Minibinder variants against a bacterial DUF3859 domain-containing protein

Target, a bacterial DUF3859 domain-containing protein: MATFRRARYLVLLISLMVGNTGLATAQEETPAIEIVDWGLTSAKEVGSEVSPDTPTGLNRLVEGPVNVTRTENIHACIGTSFGVLYEASDIGDTGVLPISVVVLHPLIRTPDGRSMQKSSWPDSAVQQQRYAGWVFERDFELVSGAWTISLRDLSGKELAAKSFKVIAGNCPIS

Starting minibinder: SSDEVDLEGFEILAAYVDVDGDIMLVAKGPLKAYKRLSSSDSKSSESDDVDKKYLIQLRWNGKGWDVQIFDPDLFYIK

All structures and binding outcomes here were predicted by computation, and none was measured in an assay.

The F70Y+K78Q mutant was predicted to bind far less tightly than the starting design, which remained the incumbent. The binder's C-terminal K78 had lain against target W121 and W134 and formed salt bridges with E137 and E141. Glutamine kept the packing and hydrogen-bonded to target T54 and T56, but lost both bridges, a likely cost. In strand 4, Y70 lost contact with target S124.

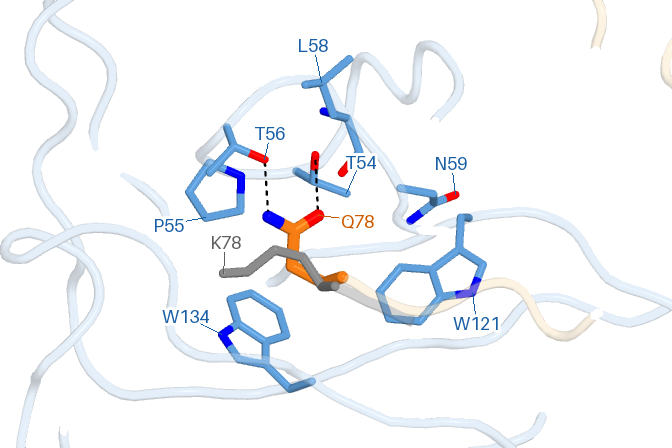
K78Q, with the old side chain gray, the new one orange and target residues, including T54, T56, W121 and W134, blue. Each close-up shows one of several predicted models, with close polar atoms joined by dashes; the discussion ignores those that don't recur across predictions.

With V19L+F70D, the modelled complex appeared far less stable than the incumbent. Loop residue V19 had touched target S155, and F70 had covered target P122, D123 and S124. The mutant could not be placed reliably, so repulsion between D70 and target D123 is only a possible explanation.

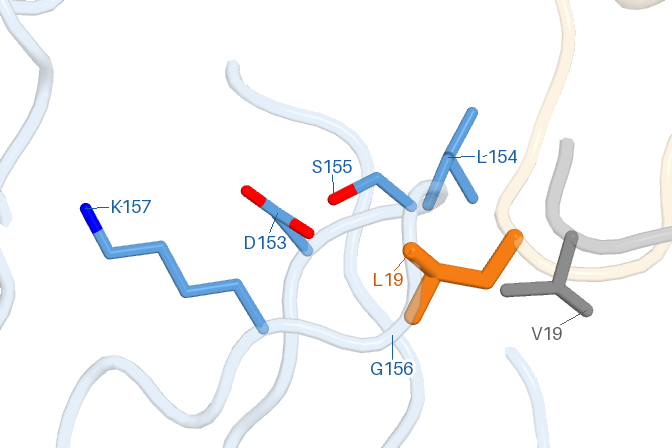
V19L laid onto the earlier pose, near target L154 and S155.

The predicted interaction suffered badly with D18E+L55K. E18 in strand 1 leaned on target L154, while K55 in strand 3 left target V96 for P122 and D123. The binder shifted and its Q57 lost hydrogen bonds to target D123 and S124, perhaps because a charge suited the leucine's site poorly.

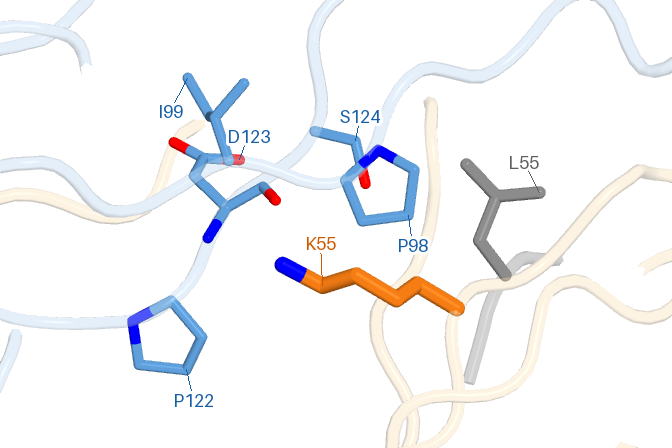
L55K near target P122 and D123, with the old binder laid onto the new pose.

With S42Y+F75E, binding was expected to strengthen, and this mutant became the incumbent. In strand 5, E75 traded packing on target V62, E63 and V66 for a salt bridge with R130 and a hydrogen bond to the Y131 backbone. Y42 reached target V46 where serine had made no steady contact, and its loop neighbours S39 and D41 engaged target V50 and G47. Either substitution could have supplied the gain.

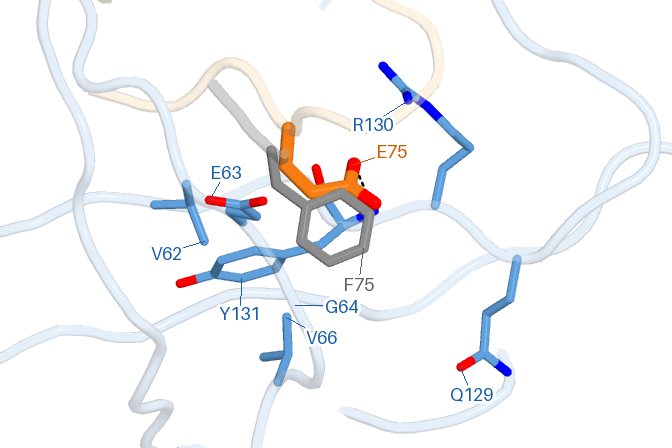
F75E among target V62, R130 and Y131.

The L74K+K78Q mutant was computed to bind much more weakly than the incumbent. Loop residue K74 gained a salt bridge with target E63, but Q78 again gave up those with target E137 and E141. The recurrence cast suspicion on K78Q, although it was never tried alone.

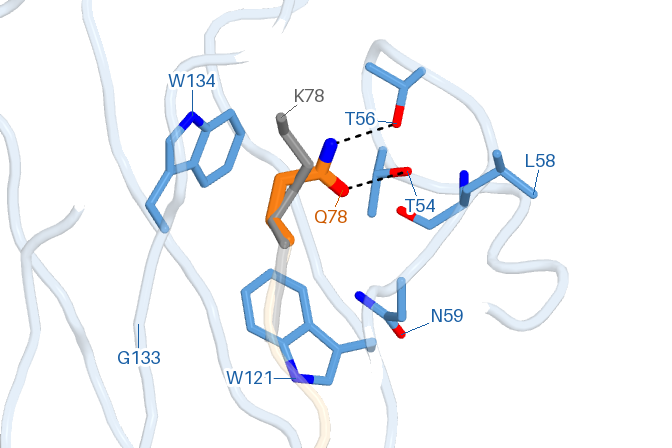
K78Q beside target T54, T56 and W134.

Carrying V5I+L13I, the complex appeared less stable in the model. Binder position 5 made little contact either way, and I13 in strand 1 kept target T94 while adding V96. These local contacts did not explain the decline, though elsewhere binder S39 let go of target V50.

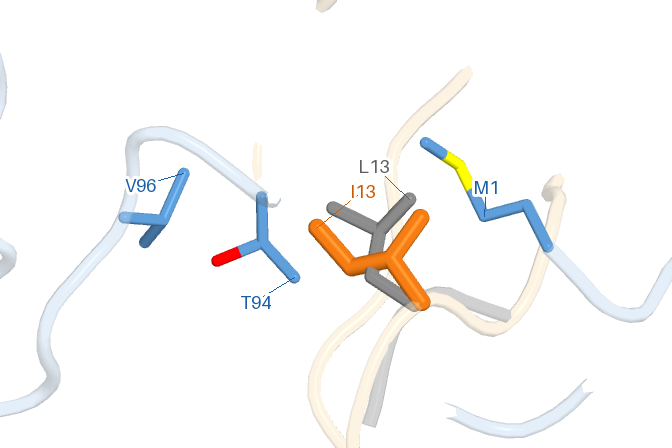
Binder L13I near target T94 and V96.

The predicted interaction was essentially unaffected by Y16V+K78Y, and the incumbent stayed. V16 lost most of the tyrosine's packing on target P98 and L154. Y78 formed no salt bridges, but kept both target tryptophans, added P55 and hydrogen-bonded to T56 and E141. Those contacts may have replaced the charge, or opposing effects at the two positions may have cancelled.

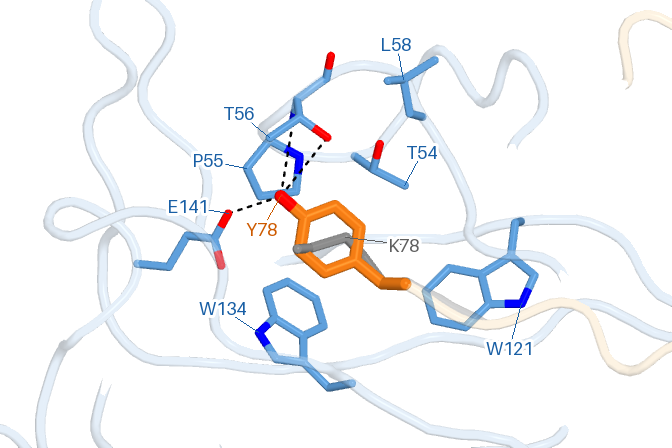
K78Y among target T56, W121, W134 and E141.

When D41R+Y42K was applied, binding was expected to weaken. D41 had hydrogen-bonded to target S48 and Y42 had rested on target V46. R41 found no steady partner and K42 only grazed target S48 and E49, suggesting that the two long, basic side chains had loosened this loop.

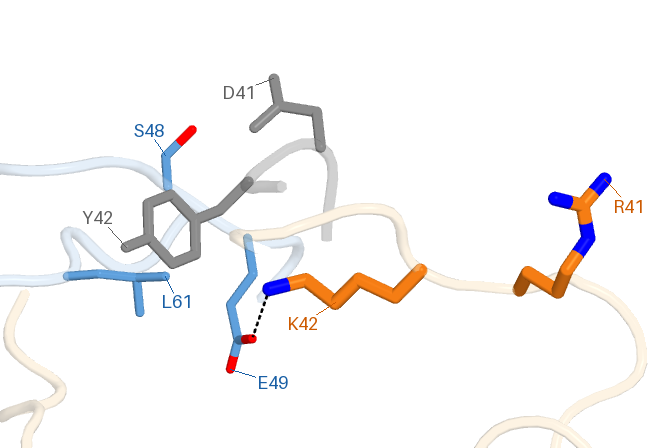
D41R+Y42K near target S48, E49 and L61, with the old binder laid onto the new pose.

The S39P+I77S mutant was predicted to bind far less tightly. Serine in strand 5 kept the backbone pairing with target R60 but lost the isoleucine's packing against R60, V62 and Y131. Binder P39 lost the loop's hold on target V50, and D41 no longer paired with the backbone of target S48. Both sites plausibly contributed.

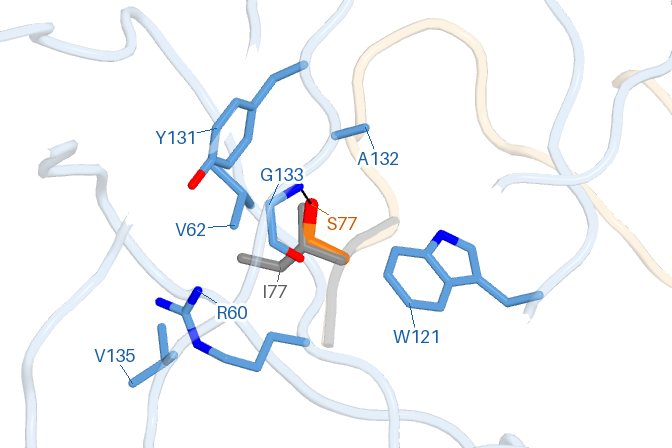
I77S among target R60, V62, Y131 and G133.

With D41H+K78H, the computed complex looked much less stable. H41 lost the hydrogen bonds to target S48. H78 kept the tryptophan contacts and hydrogen-bonded to target E141, but histidine is mostly neutral and made no salt bridges. How the loss divided between the two was unclear.

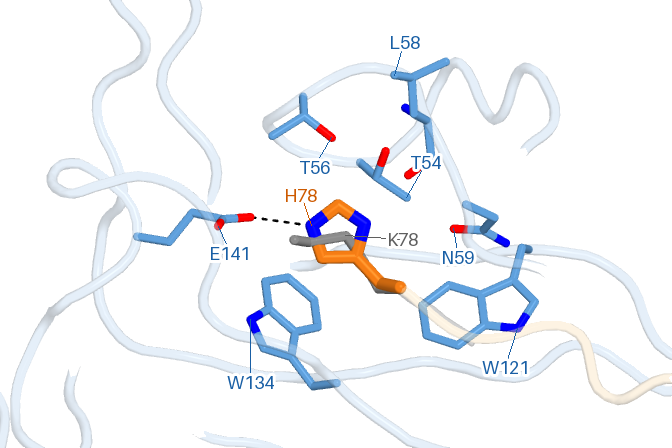
K78H among target W121, W134 and E141.

The predicted interaction benefited from F70Y+P72V, which was carried into the new incumbent. Proline had only brushed the target, whereas V72 settled against target V96 and S124 and made a backbone hydrogen bond to R130. Y70 kept target P122, and the pose shifted, bringing binder D18 onto target L154 and binder M24 onto target P122. The contacts pointed to the valine, but no mutant isolated it.

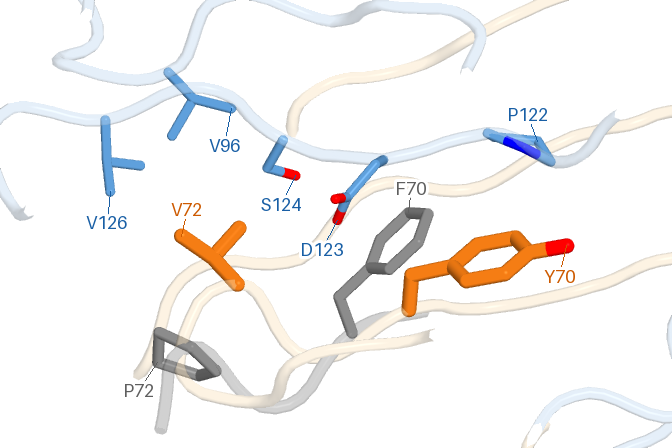
F70Y+P72V beside target V96, P122 and S124.

With Y16H+E75Y, binding was expected to persist about unchanged, and the pair was not kept. H16 preserved the ring contacts with target P98 and L154. Y75 lost the salt bridge to target R130, but added packing on E63 and V66 and removed a negative charge near target D123, possibly an even trade.

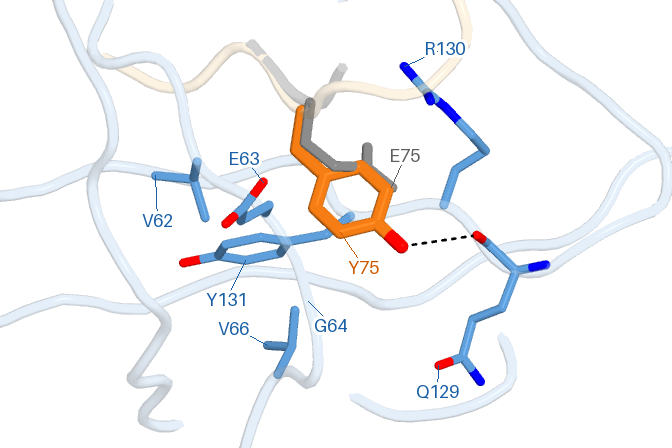
E75Y among target V62, E63, V66 and R130.

The L25I+E75K mutant was modelled to bind about as tightly as the incumbent, which stayed. In strand 2, I25 touched target I14 in place of target L13. K75 lost the bridge to target R130 but kept the backbone pairing with V62 and hydrogen-bonded to the G64 backbone. Even a charge reversal thus seemed tolerable here.

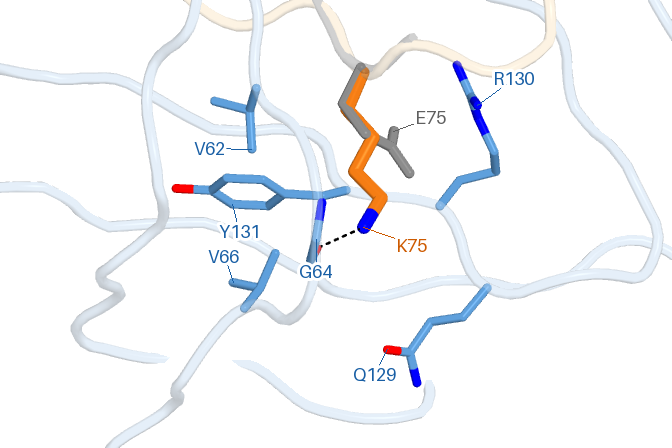
E75K near target V62, G64, R130 and Y131.

Carrying D41N+E75N, the predicted complex appeared about as stable as the incumbent and did not replace it. N41 retained the hydrogen bonds to the backbone of target S48, and N75 those to target V62 and Y131. Since arginine and histidine had both lost S48, size and shape probably mattered more than charge at binder position 41.

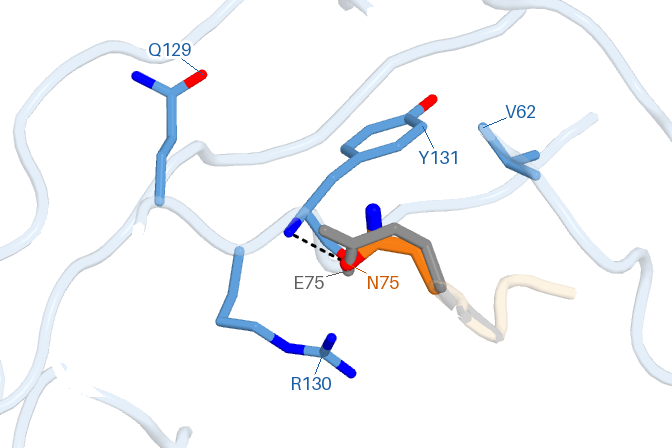
E75N beside target V62, R130 and Y131.

The computed interaction was little affected by Q68T+Y70R, and the incumbent stood. The shorter T68 lost a hydrogen bond to the backbone of target V50. Its strand 4 neighbour R70 left target P122 and bonded to V50 and N59, apparently taking over that role.

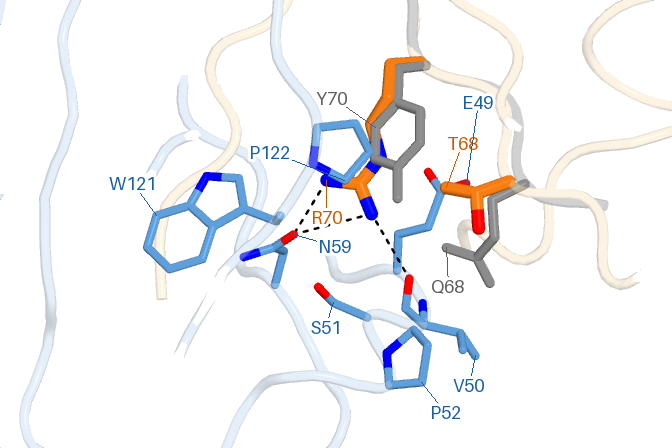
Q68T+Y70R near target V50, N59 and P122.

When I23Y+L25R was applied, binding was expected to weaken sharply. Both strand 2 residues had faced L13 in a target helix, L25 closely and I23 only lightly. No reliable pose emerged for the mutant, so it is only an inference that added bulk or charge suited this hydrophobic surface poorly.

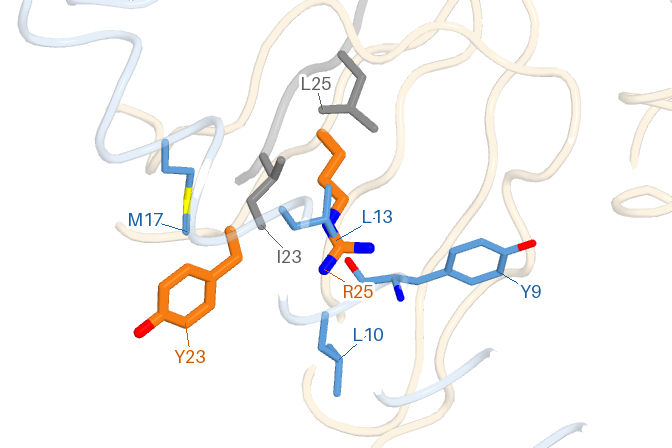
I23Y+L25R laid onto the earlier pose, near target Y9, L10, L13 and M17.

The Y16L+L25I mutant was predicted to bind about as tightly as the incumbent and was not adopted. Binder L16 kept target L154 but lost P98, and I25 had no steady contact. Neither lost contact therefore seemed essential.

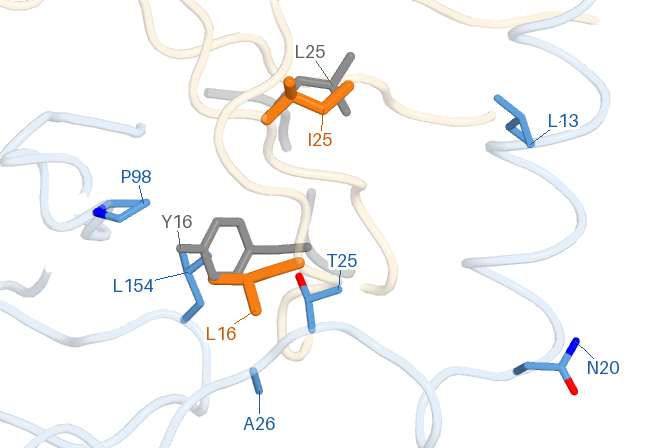
Y16L+L25I near target L13, P98 and L154.

The best design overall carried S42Y+F70Y+P72V+F75E and ranked far above the start in predicted binding: SSDEVDLEGFEILAAYVDVDGDIMLVAKGPLKAYKRLSSSDYKSSESDDVDKKYLIQLRWNGKGWDVQIYDVDLEYIK

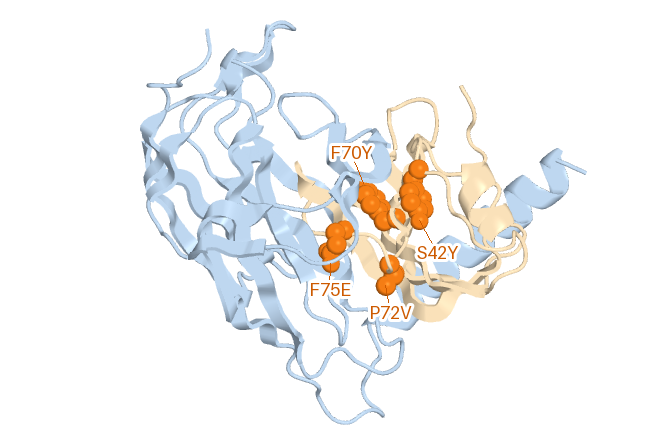
The final complex, with the target pale blue, the binder pale orange and side chains that differ from the start as orange spheres.

The predictions favored a binder whose C-terminal strand pairs with the backbone of target R60, V62, G133 and V135. On that strand they favored hydrophobic isoleucine at 77, and lysine at 78 to lie against target W121 and W134 and reach E137 and E141. Tyrosine was a plausible alternative at 78, whereas every mutant with glutamine or histidine there fared far worse. Position 75 accepted varied side chains, all of which kept the backbone pairing.

Elsewhere on the binder, the models favored serine at 39, aspartate or asparagine at 41, tyrosine at 42 against target V46, and valine at 72 against target V96 and S124. Aliphatic residues suited 23, 25 and 55, while 16 was permissive and 70 accepted tyrosine or, alongside T68, arginine. Because substitutions came in pairs, the warnings are tentative: the predictions disfavored basic residues at 41 and 42, proline at 39 with serine at 77, lysine at 55, aspartate at 70, and added bulk and charge facing the target helix around L13.